Q: One loop aspartate on Ubiquitin-related modifier 1, from Kluyveromyces lactis, sits where all three CDRs of my nanobody meet.

The target is: MVRVIIEFLGGLDVIVKKQRQYKVDVQLDGKDEINVGDLIQWIVDNLIEHEGDVNVFLENDSIRPGILTLINDTDWELEGEKEYVLEDGDVVSFTSTLHGG

The starting binder is: QLQLVESGGGLVQPGGSLRLSCEASGSTFGIIGMAWYRQAPGKQRELVAWIHTDGSAKYADSVKGRFTISRDNAKNTVYLQMNSLRPEDTAIYYCAALSRPYDDKEFHWGKGTPVTVSS

Predicted complex (target, then binder):
């Protein structure tokens, strides 16, 4: 079990019951460590309200390219992305970015 | 509204150096981190360096040892010193800021400054 804060920014909160922040305990049977990849699946299973909204968050089982993912206010690209092992009190933020094209 | 303005880009030969600057102005309350990203033609935008308000910095592997991010807290300005530049560093460089005005967190982008490394 790991206690994390999840944030949905840039309008993404609409797919998770219009709530921008979730303080949750994440627990997966048989796992001593919970990484960000596990959290993303947990979000899909527990927070996304409508199955059709999964496409707003994921593409090909990965975070959509237009979504910036932060771990403790740092771009997850610098922290190991899906492989980052969560610790109690970690803040994981997802925001839709505006860019052309 | 928070505005980010980059400067210092240009044309430079391989092995050369440039120093980029990014000044945050307007509603600068709540800035908690600043970063440099870059985007080469036909490629996705990629992170270059990140610096937090406490001065701690992290770098993408492709620039580690060559680029240095720094900040001037008094001016809400972040810099990117780019040394030993290579043709593959050619891109538009974007300043970014993470701010938390009150309880909300927002991510902001500048307009970009082009850097061309070519002989």
């Amino acid at each position: 079990m790991v206690r994390v804060i999840i944030e949905f920014l840039g309008g993404l909160d609409v797919i998770v019951k219009k709530q921008r922040q979730y303080k949750v305990d994440v627990q997966l049977d048989g796992k001593d460590e919970i990484n960000v990849g596990d959290l993303i699946q947990w979000i899909v299973d527990n927070l996304i309200e409508h199955e059709g909204d999964v496409n707003v968050f994921l593409e090909n089982d990965s975070i959509r390219p237009g979504i910036l993912t932060l771990i403790n206010d740092t771009d997850w690209e610098l922290e190991g992305e899906k492989e980052y092992v969560l610790e109690d009190g970690d803040v994981v933020s997802f925001t839709s970015t505006l860019h052309g094209g | 509204q928070l505005q980010l303005v980059e400067s210092g880009g240009g044309l430079v030969q391989p092995g050369g150096s440039l120093r980029l600057s990014c000044e945050a102005s307007g509603s600068t309350f709540g800035i908690i981190g600043m970063a440099w990203y870059r985007q080469a033609p036909g490629k996705q935008r990629e992170l270059v360096a990140w610096i937090h308000t406490d001065g701690s910095a992290k770098y993408a592997d492709s620039v580690k040892g060559r680029f240095t991010i720094s900040r001037d807290n008094a001016k809400n300005t972040v810099y990117l010193q780019m040394n030993s530049l290579r043709p593959e560093d050619t891109a538009i460089y974007y300043c970014a800021a993470l701010s938390r005005p009150y309880d909300d967190k927002e991510f902001h982008w500048g307009k970009g400054t082009p850097v061309t490394v070519s002989s």

What surrounds that aspartate?

A: It is target D73, numbering each chain sequentially rather than by an antibody scheme. Binder I32, W50, H52 and L98 close around it, while binder K105 forms salt bridges to it and to target E7. Further out, binder K58 pairs with target E79, and binder D104 with target R20. Every structure and binding outcome here is a computer prediction, not a measurement.

Q: Is the binder worse after K105R+F107L?

A: No, it is predicted to bind about the same, so the starting design remains the current lead. In CDR3, arginine keeps the salt bridge to target D73 and reaches L70 and T95, but gives up E7 and S93. Leucine rests against target L68, as phenylalanine does. The exchanges may simply balance.

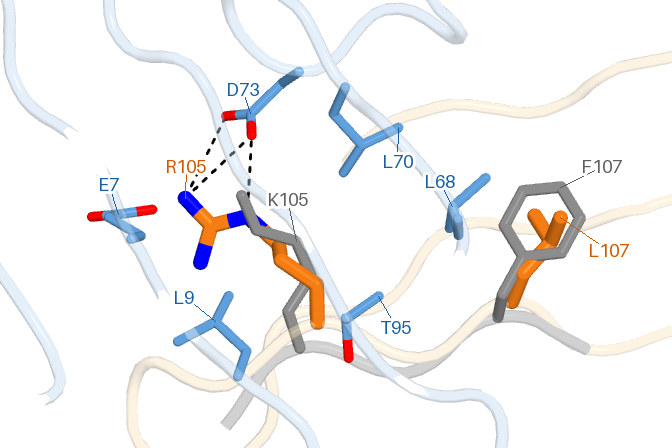
K105R+F107L near target E7, L68 and D73, with the old binder overlaid on the new pose, old side chains gray, new ones orange and target residues blue. Each close-up shows one of several predicted models, with close polar atoms joined by dashes; some don't hold up in repeat predictions, and the text doesn't count them.

Q: I only have budget for designs that improve binding. Does I32S+K105N qualify?

A: It doesn't; predicted binding is flat. In CDR1, serine turns a nonpolar contact with target D73 into a hydrogen bond. Asparagine loses the lysine's salt bridges but hydrogen-bonds to target E7 and still touches L9. Neutral donors can satisfy carboxylates, which may offset the lost charge.

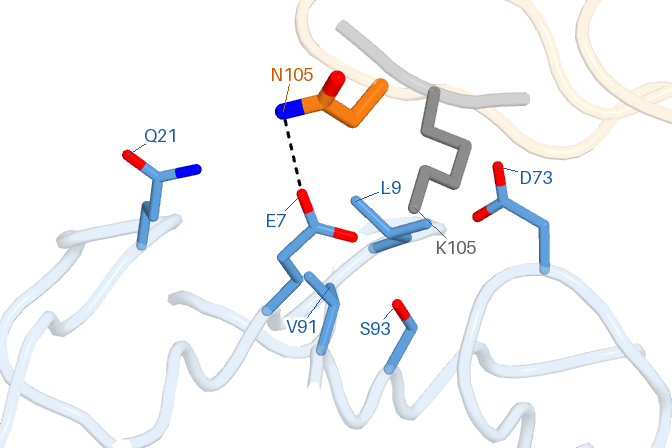
K105N with target E7, L9, D73 and S93.

Q: Gain, loss or no change from K105T?

A: No predicted change. Threonine keeps the contact with target L9 but drops the links to E7, D73 and S93. Salt bridges must repay the cost of stripping water from their charges, so these may bring little net benefit here.

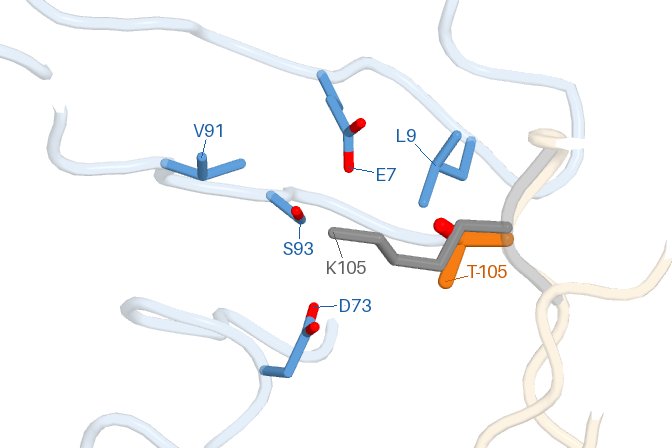
K105T with target E7, L9, D73 and S93.

Q: Is the D104W design worse at binding than the current lead?

A: No, it is predicted to be better, and becomes the current lead. This CDR3 position swaps a salt bridge with target R20 for a ring lying against it. Tryptophan's broad aromatic face suits arginine, a plausible source of the gain.

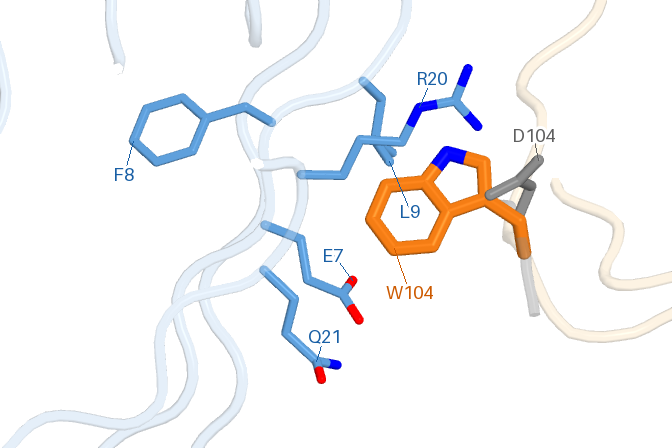
D104W with target L9, R20 and Q21.

Q: Any binding benefit from H52K+W104D?

A: None. It's a predicted liability. In CDR2, histidine touches target D73 and hydrogen-bonds to T74, whereas lysine bonds to the N72 backbone. Aspartate restores the salt bridge to target R20, while binder Y37 and W50 lose some packing. Undoing the last gain could explain this, but the pair alone doesn't separate the causes.

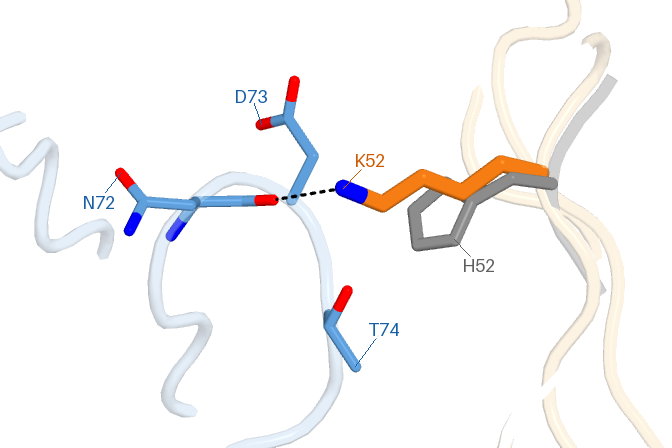
H52K with target N72, D73 and T74.

Q: Is the binder worse after W50N+K105Y?

A: Yes, it is predicted to bind far worse, with no reliable placement on the target. In the current lead, CDR2's W50 spans target L70, D73, T74 and D75 and hydrogen-bonds to the D73 backbone. Asparagine probably cannot cover that surface, and tyrosine removes the charge facing target E7 and D73. Either could contribute.

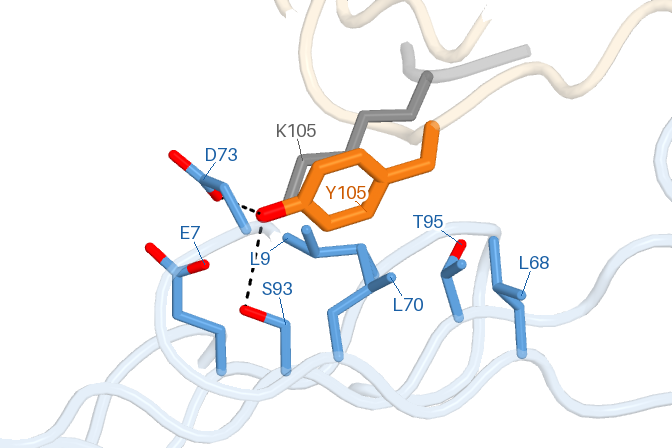
K105Y with target E7, L9, L70 and D73, the old binder overlaid on the new pose.

Q: Does K105R alone qualify as an improvement?

A: It doesn't; predicted binding goes down. Arginine holds on to target D73 but leaves E7 and L9 for V91 and the N72 backbone. The binder shifts, and its K58 loses the salt bridge to target E79. The charge is unchanged, so arginine's longer, broader shape may be the difficulty.

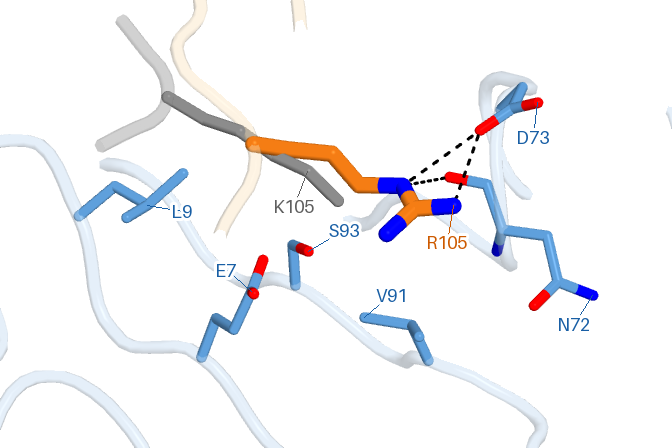
K105R with target E7, N72, D73 and V91.

Q: Gain, loss or no change from I32A+K105H?

A: No change in modelled binding. Alanine only grazes target D73, where isoleucine sits against it. Histidine replaces the lysine's salt bridges with hydrogen bonds to target E7 and contact with V91. Binder D103 also gains a salt bridge to target K23, which may help compensate.

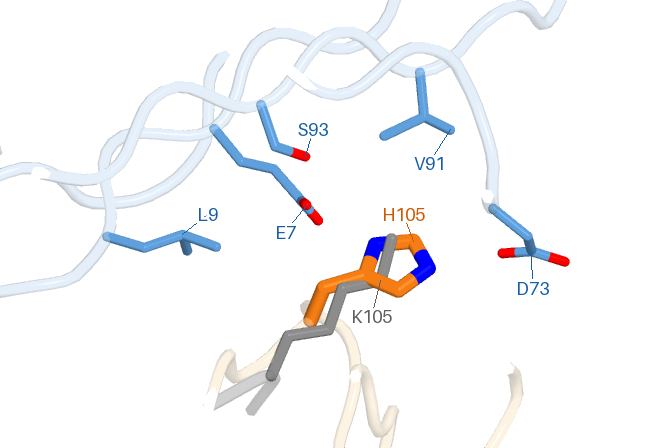
K105H with target E7, D73 and V91.

Q: Is the W104I design worse than the current lead?

A: Yes, slightly worse in the prediction. Isoleucine hardly reaches target R20, which the tryptophan lies against. That suggests a small, branched hydrophobe cannot quite stand in for a broad ring.

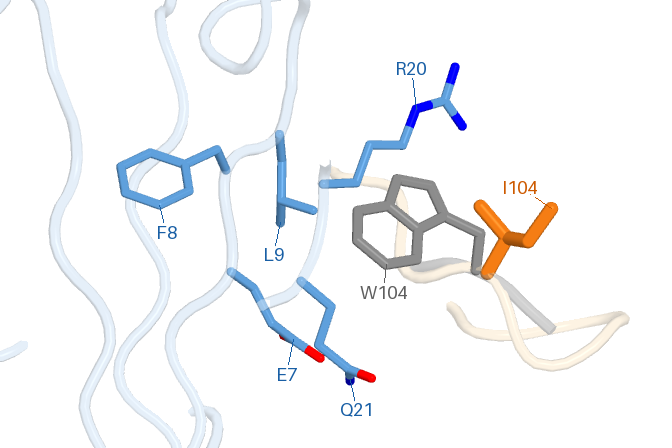
W104I with target L9, R20 and Q21.

Q: Any benefit from H52K+L98V?

A: None. It's a large predicted liability, and the binder has no dependable pose. The substitutions alter H52, which meets target D73 and T74, and CDR3's L98, which meets target L70 and D73. Disturbing both sides of that aspartate may be too much, though there are no new contacts to check this against.

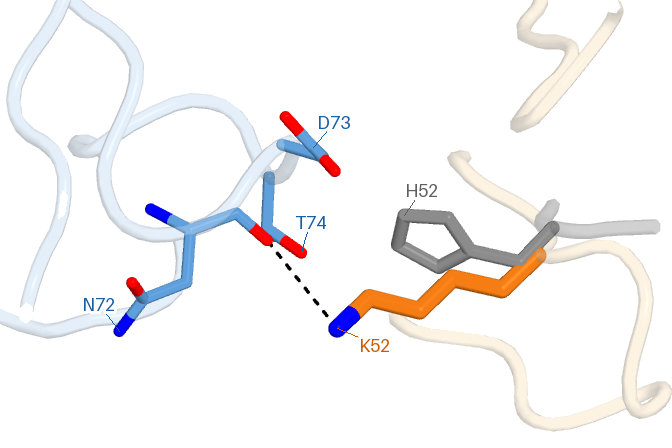
H52K with target N72, D73 and T74.

Q: Is the binder worse after H52K alone?

A: No, it is expected to bind about the same. Lysine gives up the histidine's hold on target D73 and T74 and only brushes N72 and T74, while binder F107 and W109 pick up target T97. This points to W104D and L98V in the earlier losses, acting alone or together with the lysine.

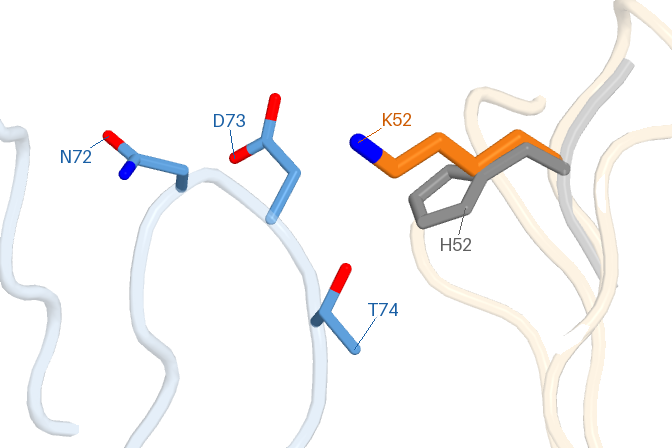
H52K with target N72, D73 and T74.

Q: Does R100Y+F107S earn a place in my budget?

A: It doesn't; predicted binding falls steeply, leaving no trustworthy pose. In the current lead, CDR3's R100 has no lasting target contact, while F107 leans on target L68. Serine may sacrifice that hydrophobic contact, or tyrosine may disturb the loop's shape.

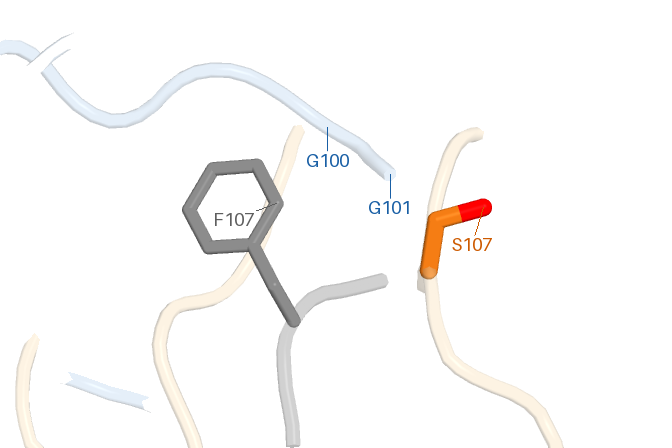
F107S with target G100 and G101, the old binder overlaid on the new pose.

Q: Gain, loss or no change from G33A+H52R?

A: A predicted gain, and both join D104W in the current lead. Arginine keeps the histidine's hydrogen bond to target T74 and adds bonds to the backbone of N72 and D73. Its forked tip can serve several acceptors at once, which may suit this loop better than lysine does. In CDR1, position 33 makes no consistent target contact before or after, but alanine could stiffen the binder, so neither substitution gets sole credit.

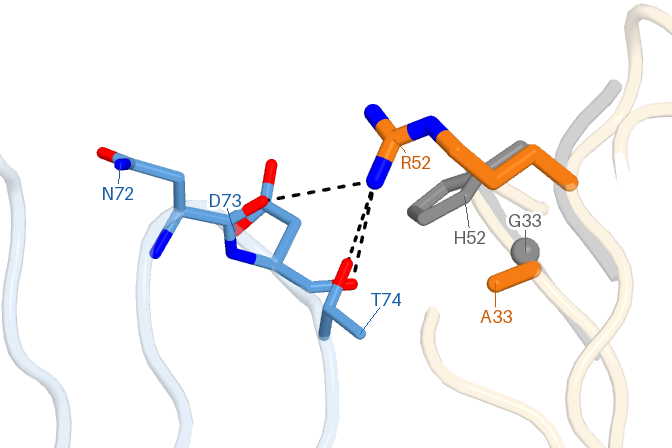
G33A+H52R with target N72, D73 and T74.

Q: Is the W104D+F107L design worse than the current lead?

A: No, it is predicted to be better, and becomes the current lead. Tryptophan's packing against target R20 and Q21 gives way to a salt bridge with R20 and a hydrogen bond to the G10 backbone. Leucine only skims target L68. The binder shifts: its K105 regains target L9, and its R52 settles against target D73 while releasing T74. Since W104D also appears in a losing design, its value probably depends on the other residues and the pose.

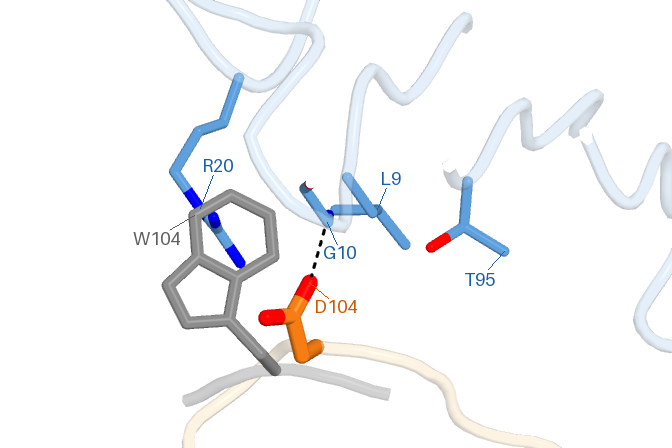
W104D with target L9, G10, R20 and T95, the old binder overlaid on the new pose.

Q: Any benefit from S99V+K105R?

A: None. It's a slight predicted liability. Neither serine nor valine at 99, in CDR3, engages the target steadily. Arginine retains the salt bridges to target E7 and D73 and the packing with L9 and L70, but loses the hydrogen bonds to S93 and T95, which may account for the dip.

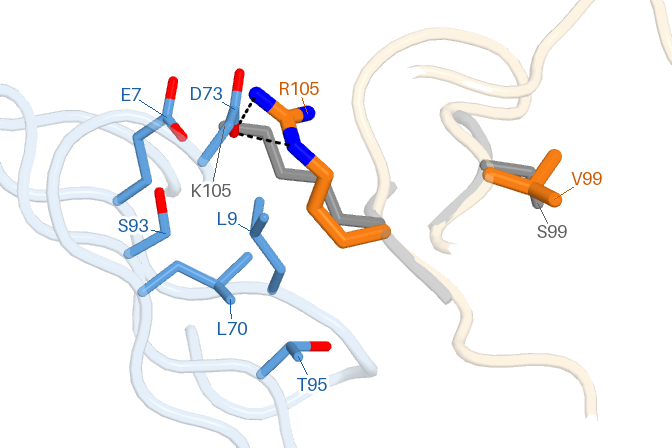
S99V+K105R with target E7, D73, S93 and T95.

Q: Is the current lead worse after just K105R?

A: Yes, it is predicted to bind worse. Arginine keeps target L9, L70 and D73 but loses E7, S93 and T95, and binder W50 and R52 lose their packing against target D73. Lysine again seems the better fit, although the neutral K105R+F107L design suggests the penalty depends on context.

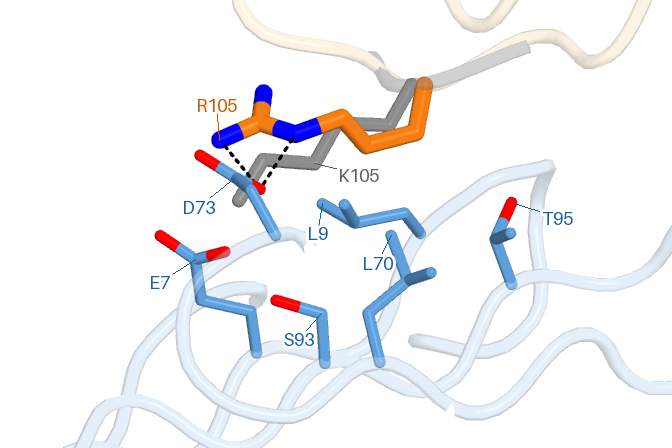
K105R with target E7, L9, L70 and D73.

Q: Does R100Y+K105S qualify as an improvement?

A: It doesn't; predicted binding drops sharply, and no credible pose emerges. Serine is too short to bridge target E7 and D73 as lysine does. Yet small residues at 105 are tolerated in earlier designs, and both designs containing R100Y fare very badly. That makes R100Y a suspect, though it is never tested alone.

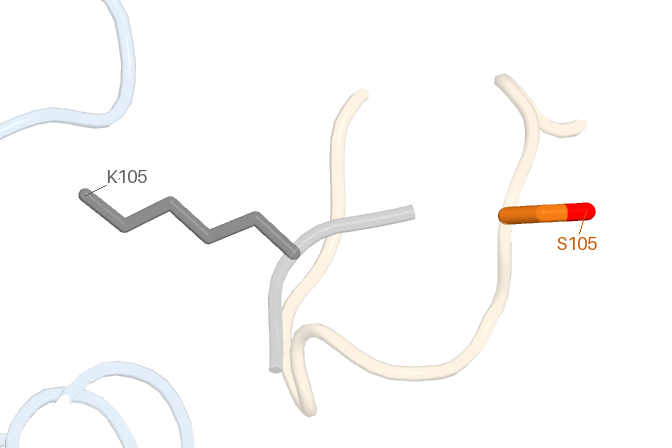
K105S, with the old binder overlaid on the new pose.

Q: Which design comes out best overall?

A: The one carrying G33A+H52R+F107L, with position 104 back at its original aspartate. It is predicted to bind far better than the start, with moderate confidence in the modelled interface.

Its sequence is: QLQLVESGGGLVQPGGSLRLSCEASGSTFGIIAMAWYRQAPGKQRELVAWIRTDGSAKYADSVKGRFTISRDNAKNTVYLQMNSLRPEDTAIYYCAALSRPYDDKELHWGKGTPVTVSS

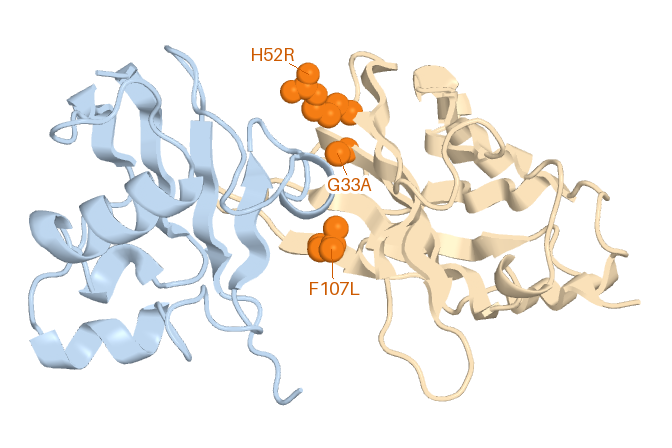
The final complex, with the target pale blue, the binder pale orange and the G33A+H52R+F107L side chains as orange spheres.

Q: What does this target want from a binder?

A: The predictions favor enclosing target D73 and its neighbours with broad nonpolar surfaces and hydrogen-bond donors. Binder W50 covers that loop, L98 meets target L70, and R52, introduced alongside A33, bonds to the loop's backbone. Binder Y37, L47 and K58 hold the adjoining target D75, L78 and E79, though their roles rest on contacts alone.

At binder 105, the favored design has lysine linking target E7 and D73, although threonine, asparagine and histidine pass in earlier settings. At binder 104, target R20 takes either an aromatic face or an acid: tryptophan is favored in the starting background, and aspartate together with L107 once A33 and R52 are present.

The predictions argue against K105R and, mildly, isoleucine in place of tryptophan at 104. They most strongly disfavor the pairs that shrink binder W50 or L98, or that combine R100Y with serine at 105 or 107.